# Antibody replacements against a Rhodomicrobium anti-anti-sigma factor

Target, the anti-anti-sigma factor (antagonist of RsbW): MTSTDAKTLELPGTLDIRTVPELKESLVAMLAVSPDLRVIGSDVAIATTPGLQLLMSAACSAEKQGGSLVLVDPSQTLQAAFTDIGCSSLITDWSKADG

Starting Fv, with heavy (HC) and light (LC) chains each numbered sequentially: VH: QVQLQESGAELVRPGASVKLSCKASGYTFTRSVLNWVKQRPGQGLEWIGNIIVGDGYTNYNQKFKDKATLTVDKSSNTAYIQLSSPTSEDSAVYYCTRRYNGIDYWGQGTTLTVSA VL: DIQLTQSPALMSASPGEKVTMTCSASSSVGYMYWYQQKPRSSPKPWIYLTSNLASGVPARFSGSGSGTSYSLTISSMEAEDAATYYCQQYLYSPYTFGGGTKLELK

Structure prediction before any mutation:
């Protein structure tokens, strides 16, 4: 949970088993307040399967509540990680909040 | 090449609102997030907040939410920080920064002096 | 807010000496970022994600640590390494900085 703008989550530079537990708690807390998630992915320099799975699960949970996950400024590393697991279309789908 | 070019030094009287600028180039500004950082003379660095350029959504350090207002002008690739009711405690160097793929890009900084 | 305490606040080293400075976090932050700043210049990213050197940083620098305890090491001091070094955590907002370690050439 960040400042008074609790609807935005910035992904840490590492998206792996070391950061997933606290990130999951933050995402759960955000979904308790709003069905819409705004996630900044620009700083991600290490991304592994547990982190990718958490993002997919969060997006699914947001949709079940009638909202959506929007991924802002995904880093090249984050995009490549989803491509490596055959899910590059998720990055495109989540990034539709561009101007 | 990513560049963040900040406006020139400012000298203002207490209470006279001031707006500092940061012009971005070398990347897609409209799909990015821009941060602002304050450094007082002889003191450390403080993160003020950031702005998601695409829709203007802002996230503030609670300490600064009643002091700073972050905005953007997408047509000129320029981000702004406006400081309300400046006091001597607002005298500092203000940096705009972008974090991408673990890399942090910094502007050269704008020195703001609020005269007594 | 997560507090970052840098030690020592001020230190000196002669050319060729090994230099180690530390950054302690009030709670676990996973990774640490380091900046080098010289007078009248903006901070320069120096080390990211604890141990990775930013572009152009000499190989004599290294970073290590985990949890709440992180360090920056210079294996052999050079004159150009005299600067102030700041640590930053970027896991939990607000993204706090340490107070700095000023490294002077002896």
């Amino acid at each position: 949970m960040t400042s008074t703008d609790a609807k935005t989550l910035e992904l840490p530079g590492t998206l792996d088993i070391r950061t997933v537990p606290e990130l999951k708690e933050s995402l759960v807390a955000m979904l308790a307040v709003s069905p819409d998630l705004r996630v900044i992915g620009s700083d991600v320099a290490i991304a592994t399967t547990p982190g990718l799975q958490l993002l997919m699960s969060a997006a699914c949970s947001a949709e079940k509540q009638g909202g959506s996950l929007v991924l802002v400024d995904p880093s090249q590393t984050l995009q490549a990680a989803f491509t490596d697991i055959g899910c590059s279309s998720l990055i495109t789908d989540w990034s539709k909040a561009d101007g | 090449q990513v560049q963040l070019q900040e406006s020139g030094a400012e000298l203002v009287r207490p209470g006279a609102s001031v707006k500092l600028s940061c012009k971005a180039s070398g990347y897609t500004f409209t799909r990015s997030v821009l941060n602002w950082v304050k450094q007082r003379p002889g003191q450390g660095l403080e993160w003020i907040g950031n702005i998601i350029v695409g829709d203007g959504y802002t996230n503030y350090n609670q300490k600064f939410k009643d002091k700073a207002t972050l905005t953007v002008d997408k047509s000129s690739n320029t981000a702004y920080i406006q400081l309300s009711s400046p006091t001597s405690e607002d005298s500092a160097v203000y940096y705009c920064t972008r974090r991408y793929n673990g890399i942090d890009y910094w502007g050269q900084g704008t020195t703001l002096t609020v005269s007594a | 807010d997560i507090q970052l305490t840098q030690s020592p606040a001020l230190m000196s080293a002669s050319p060729g000496e090994k230099v180690t400075m530390t950054c302690s976090a009030s709670s676990s932050v996973g990774y640490m970022y380091w900046y080098q700043q010289k007078p009248r210049s903006s901070p320069k990213p120096w080390i990211y994600l604890t141990s990775n050197l930013a572009s152009g940083v000499p190989a004599r620098f290294s970073g290590s640590g985990s949890g709440t305890s992180y360090s920056l090491t210079i294996s052999s001091m050079e004159a150009e390494d005299a600067a102030t070094y700041y640590c930053q955590q970027y896991l939990y907002s607000p993204y706090t900085f340490g107070g700095g370690t000023k490294l002077e050439l002896k």

All structures and binding effects here were computed, not measured.

## HC Asp55Ser and HC Arg98His

In the starting reference, HC Asp55 and Arg98 formed salt bridges with target Arg38 and Asp73, respectively. Replacing both was predicted to impair binding severely. The mutant could not be placed reliably, perhaps because it lacked those charge pairs.

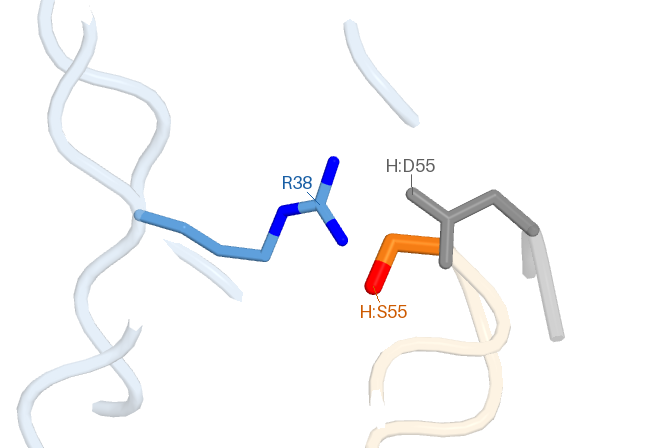
HC Asp55Ser overlaid on the reference pose near target Arg38, with the old side chain gray, the new orange and the target blue. Here and below, any dashes link polar atoms that lie close in one sampled model; some don't hold up in repeat predictions, and the text doesn't count them.

## HC Asn101Trp and LC Tyr92Arg

HC Asn101 hydrogen-bonded to target Ser42, Ser75, Gln76 and Thr77, and LC Tyr92 to target Glu22. The calculation strongly disfavored this mutant and left its orientation uncertain. Tryptophan may have been too bulky for asparagine's polar niche.

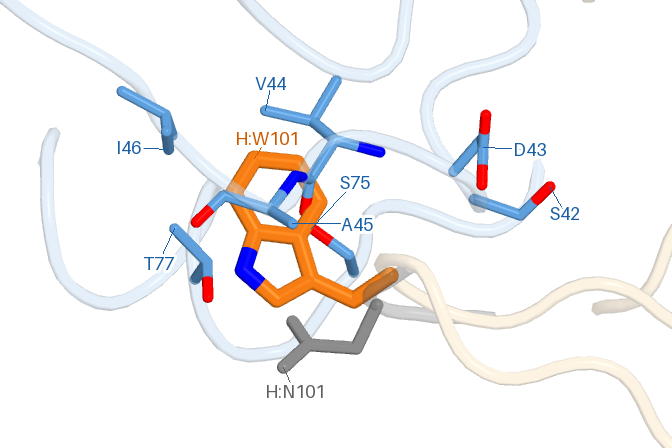
HC Asn101Trp overlaid on the reference pose near target Ser42, Ser75 and Thr77.

## HC Arg31Ile and LC Tyr31Glu

HC Arg31 grazed target Asp73, while LC Tyr31 lay against target Thr14 and Arg18. The modelled interface improved, and this mutant became the reference. HC Ile31 remained peripheral. LC Glu31 hydrogen-bonded to the target's Gly13–Thr14 backbone and Thr14 side chain, donors that suit a carboxylate and plausibly offset repulsion from target Asp43.

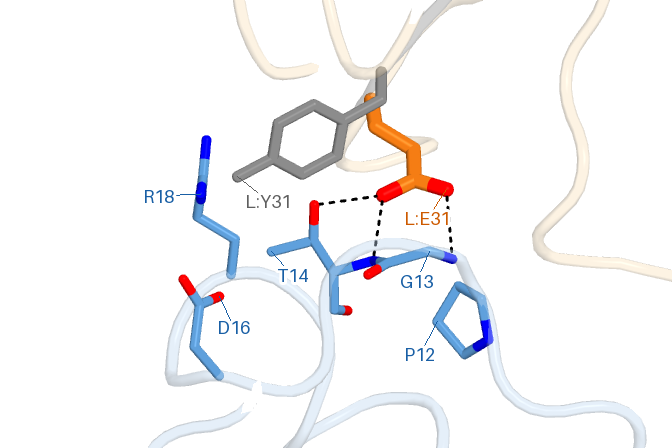
LC Tyr31Glu beside target Gly13, Thr14 and Arg18.

## LC Tyr90Gly and LC Leu91Gly

LC Tyr90 hydrogen-bonded to target Glu10, and LC Leu91 covered target Pro12, Glu22 and Leu23. Removing both side chains was predicted to be tolerated, without gain, so the reference stood. Neither glycine held a steady contact; new HC contacts with target Asp73 and Pro74 may have compensated.

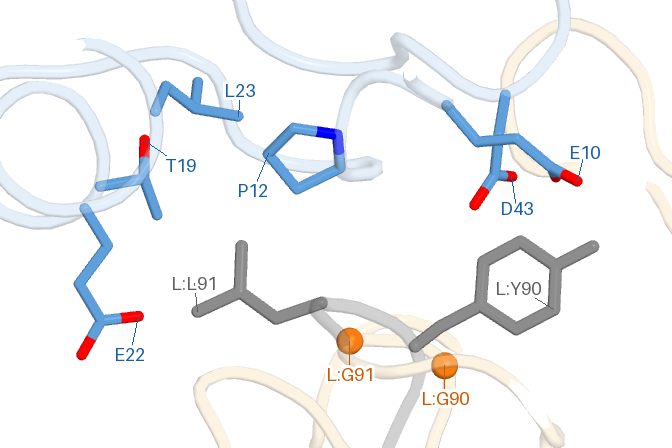
LC Tyr90Gly and Leu91Gly near target Glu10, Pro12 and Leu23.

## HC Val53Pro and LC Ser93Arg

HC Val53 had no stable partner, and LC Ser93 only brushed target Thr2. The replacements were expected to help greatly, and both entered the reference. LC Arg93 formed a salt bridge with target Glu10 and a hydrogen bond to the target's Thr8 backbone. Its reach and charge offered a likely explanation, although HC Pro53, without steady contact itself, may have shaped its loop.

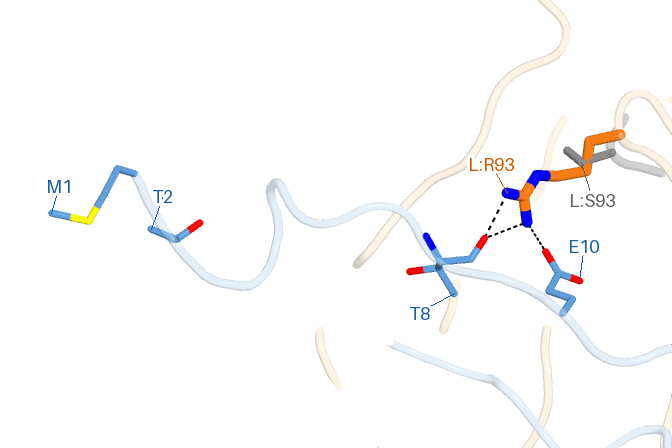
LC Ser93Arg beside target Thr2, Thr8 and Glu10.

## HC Asp55Asn and LC Ser28Tyr

HC Asp55 paired with target Arg38, and LC Ser28 hydrogen-bonded to target Glu22. This mutant was predicted to be very damaging. No dependable complex emerged; lost charge or added bulk could have been responsible.

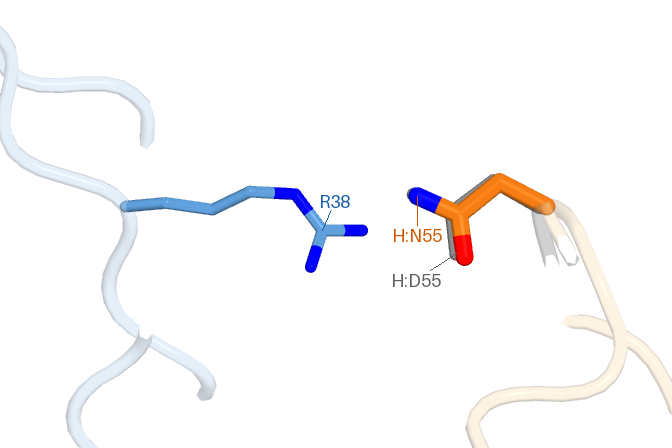
HC Asp55Asn overlaid on the reference pose near target Arg38.

## HC Thr30Glu and LC Leu49Phe

HC Thr30 skimmed target Asp73, while LC Leu49 rested on target Gly13 and Ile46. The modelled interface deteriorated sharply. LC Phe49 reached more of the target, but LC Glu31 and HC Tyr100 lost hydrogen bonds to its backbone, suggesting that the ring disturbed the fit. HC Glu30 also put an acid near target Asp73.

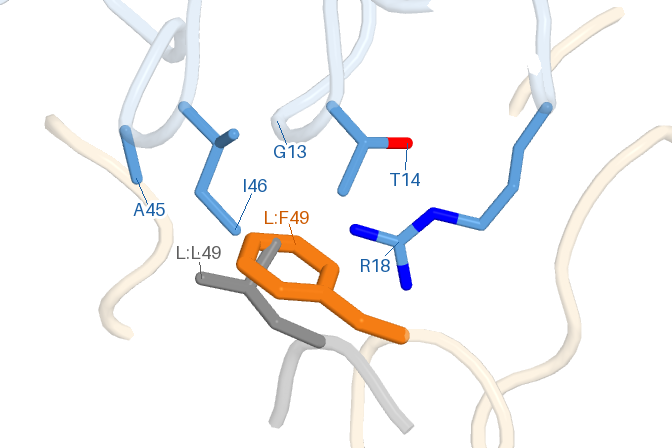
LC Leu49Phe beside target Gly13, Thr14 and Ile46.

## HC Ser32Tyr and HC Gly102Lys

HC Ser32 lightly touched target Ser42 and Asp73; the HC Gly102 backbone hydrogen-bonded to target Asp43. Enlarging both was expected to hurt badly. The binding geometry was unresolved, possibly because of crowding.

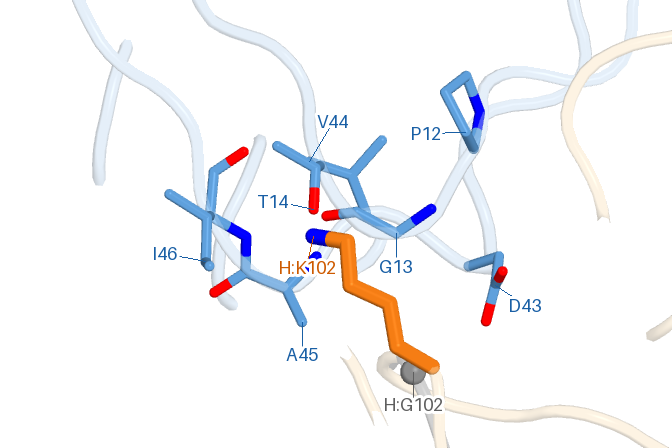
HC Gly102Lys overlaid on the reference pose near target Asp43 and Ala45.

## LC Gly30Ala and LC Arg93Phe

LC Gly30 bordered target Arg18 and Thr19, and LC Arg93 engaged target Thr8 and Glu10. The mutant was strongly disfavored by the calculation. LC Phe93 leaned on target Thr8 but offered no salt bridge, a probable cost. The antibody shifted, and HC Asn50 lost its bond to target Glu10.

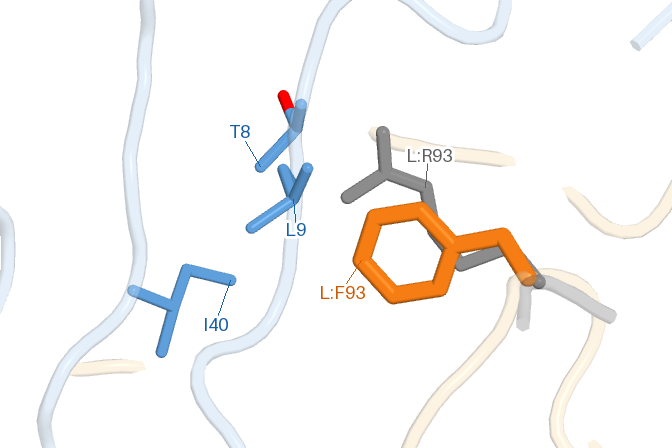
LC Arg93Phe near target Thr8 and Ile40, with the reference overlaid on the new pose.

## HC Tyr57Phe and HC Gly102Tyr

HC Tyr57 lay against target Thr4, and HC Gly102 bonded to target Asp43. Predicted binding was greatly impaired, with no trustworthy placement. Crowding at the former glycine seemed a likelier cause than the missing hydroxyl.

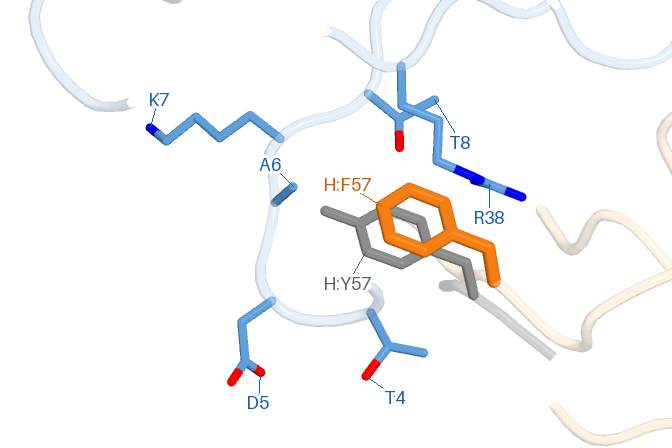
HC Tyr57Phe overlaid on the reference pose near target Thr4 and Arg38.

## HC Ile31Met and LC Arg93Gln

HC Ile31 contacted target Asp73, while LC Arg93 held target Thr8 and Glu10. The pair was predicted to be highly damaging. Methionine preserved the packing, but glutamine made only a hydrogen bond to target Glu10, suggesting that arginine's charge and reach mattered.

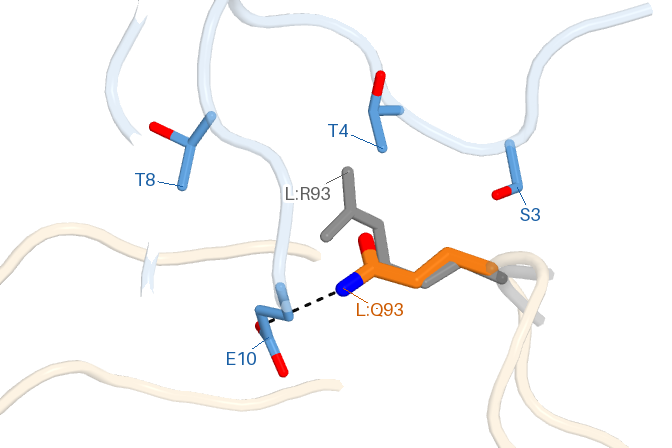
LC Arg93Gln beside target Thr8 and Glu10.

## LC Leu91Phe and LC Tyr92His

LC Leu91 nestled among target Pro12, Thr19, Glu22 and Leu23; LC Tyr92 rested on target Glu22. The calculation disfavored this mutant. Phenylalanine kept leucine's partners, while histidine only grazed target Glu22 and Ser26, perhaps loosening the fit.

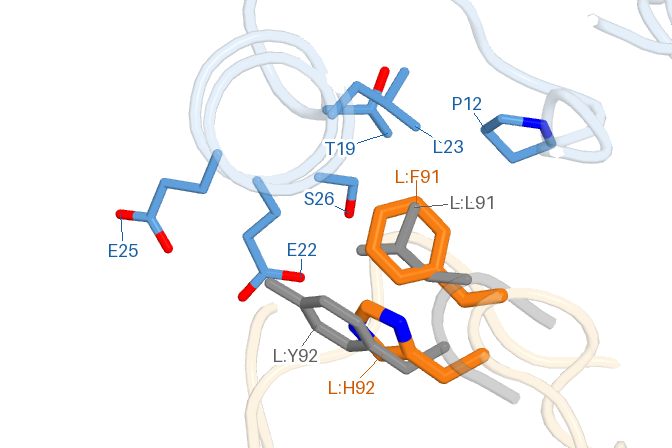
LC Leu91Phe and Tyr92His near target Pro12, Glu22 and Ser26.

## LC Leu91Val and LC Tyr92His

The same LC residues, facing target Pro12 and the helix around Glu22, became valine and histidine. This was expected to hurt. Histidine retained packing against target Glu22, but valine scarcely reached target Pro12. Since glycine had been tolerated at LC 91, the recurring histidine was suspect, though never tested alone.

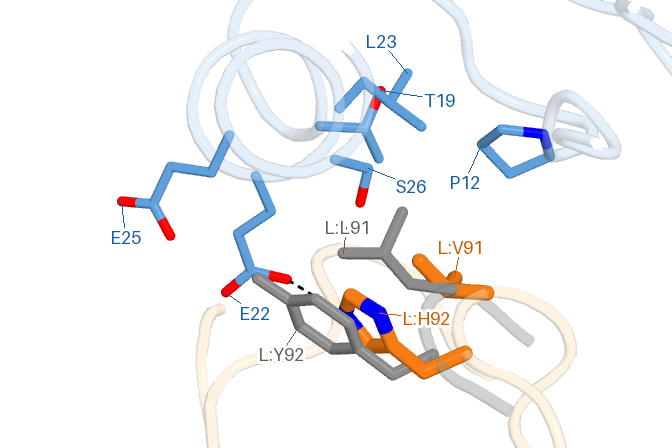
LC Leu91Val and Tyr92His near target Pro12, Glu22 and Leu23.

## LC Tyr90Asn and LC Leu91Thr

LC Tyr90 now only skirted target Glu10, Pro12 and Asp43, whereas LC Leu91 packed against target Pro12 and the helix. The modelled interface deteriorated greatly. Both polar replacements made marginal contacts. Lost packing alone did not explain this, because glycines had been tolerated here in an earlier reference.

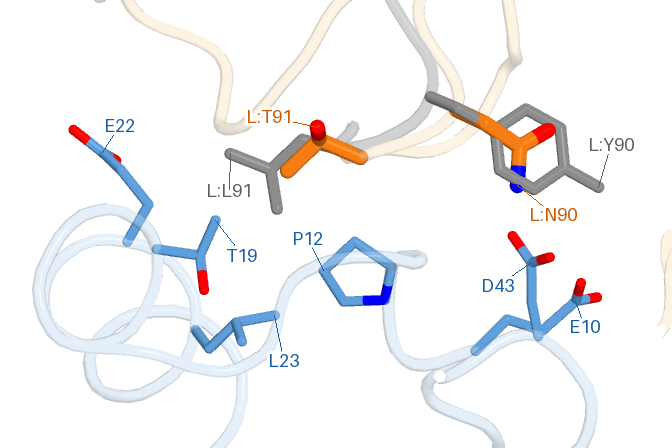
LC Tyr90Asn and Leu91Thr near target Glu10, Pro12 and Asp43.

## LC Gly30Ser and LC Tyr90Met

LC Gly30 brushed target Arg18 and Thr19, and LC Tyr90 sat loosely by target Glu10. The replacements were predicted to impair binding severely. Serine made glancing contacts and methionine no steady ones. LC Ser28 lost its bond to target Glu22, hinting at disturbed loops.

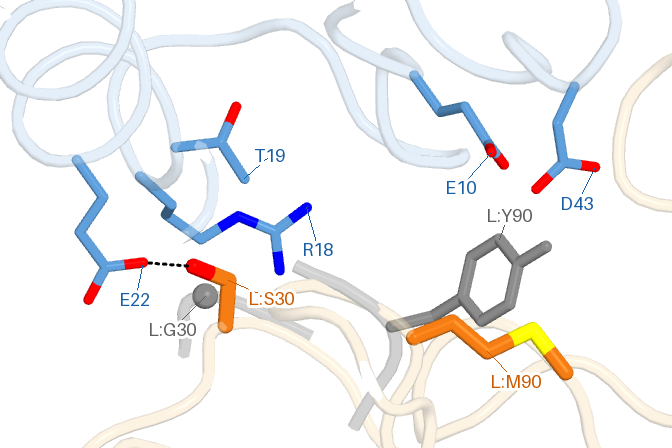
LC Gly30Ser and Tyr90Met near target Glu10, Arg18 and Glu22.

## HC Gly102Tyr and LC Tyr92Met

HC Gly102 bonded to target Asp43, and LC Tyr92 lay on target Glu22. The calculation heavily disfavored the pair. HC Tyr102 met target Ala45 but lost glycine's backbone bonds, and LC Met92 merely brushed target Ser26. The antibody shifted, plausibly to accommodate the ring.

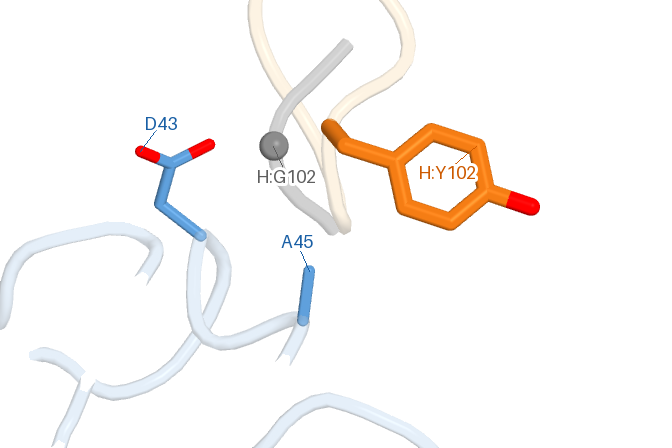
HC Gly102Tyr beside target Asp43 and Ala45.

## HC Tyr57Leu and LC Arg93Tyr

HC Tyr57 touched target Thr4, and LC Arg93 linked target Thr8 and Glu10. Replacing them was expected to hurt greatly. Both new residues made only faint contacts. LC Tyr90 regained a hydrogen bond to target Glu10, apparently no substitute for the salt bridge.

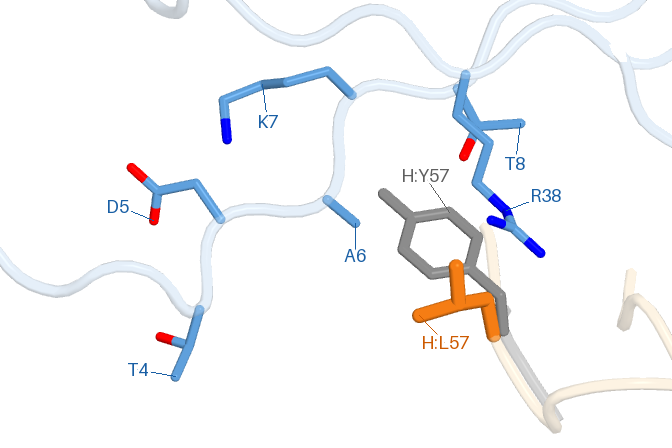
HC Tyr57Leu near target Thr4, Thr8 and Arg38.

## HC Asn59Arg and LC Tyr33Met

HC Asn59 grazed target Glu10, and LC Tyr33 skimmed target Gly13 and Asp43. The modelled interface deteriorated sharply. HC Arg59 formed a salt bridge with target Glu10 but approached target Arg38, while methionine lacked steady contact. Repulsion between the arginines may have outweighed the new pairing.

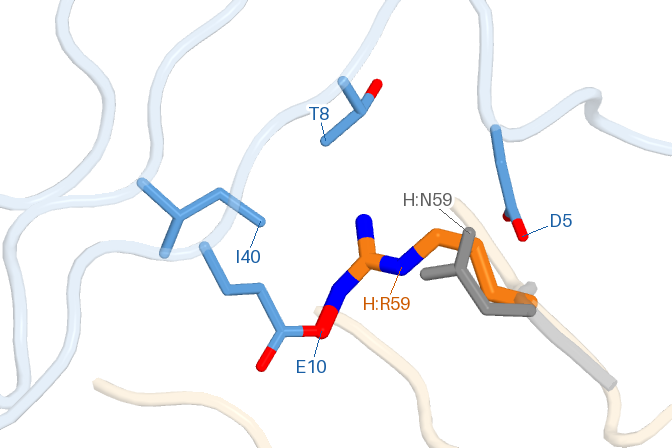
HC Asn59Arg near target Thr8, Glu10 and Ile40.

## HC Arg31Ile and Val53Pro with LC Tyr31Glu and Ser93Arg

The best design carried these four replacements. Its interface was modelled with confidence, and it was predicted to bind far better than the start.

Final sequence: VH: QVQLQESGAELVRPGASVKLSCKASGYTFTISVLNWVKQRPGQGLEWIGNIIPGDGYTNYNQKFKDKATLTVDKSSNTAYIQLSSPTSEDSAVYYCTRRYNGIDYWGQGTTLTVSA VL: DIQLTQSPALMSASPGEKVTMTCSASSSVGEMYWYQQKPRSSPKPWIYLTSNLASGVPARFSGSGSGTSYSLTISSMEAEDAATYYCQQYLYRPYTFGGGTKLELK

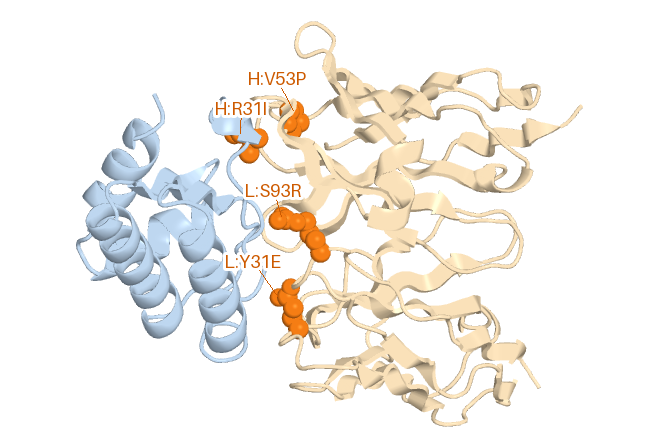
The final complex, with the target pale blue, the antibody pale orange and the replaced side chains as orange spheres.

The predictions favored well-placed charges: LC Arg93 against target Glu10, HC Asp55 against target Arg38, and LC Glu31 accepting hydrogen bonds from target Thr14. Because replacements came in pairs, individual contributions remained inferences. HC Asn50 and LC Tyr95 also bonded to target Glu10, while HC Arg99, Tyr100, Asn101 and Gly102 gripped target Ser42–Asp43 and Ser75–Thr77, apparently needing a compact polar residue at HC 101 and glycine at HC 102. LC Leu49, Leu91 and Tyr92 supplied packing, although LC Leu91 was dispensable in one background.

The calculations argued against neutralizing HC 55 or LC 93, enlarging HC 101, HC 102 or LC 49, placing histidine at LC 92, and adding positive charge near target Arg38.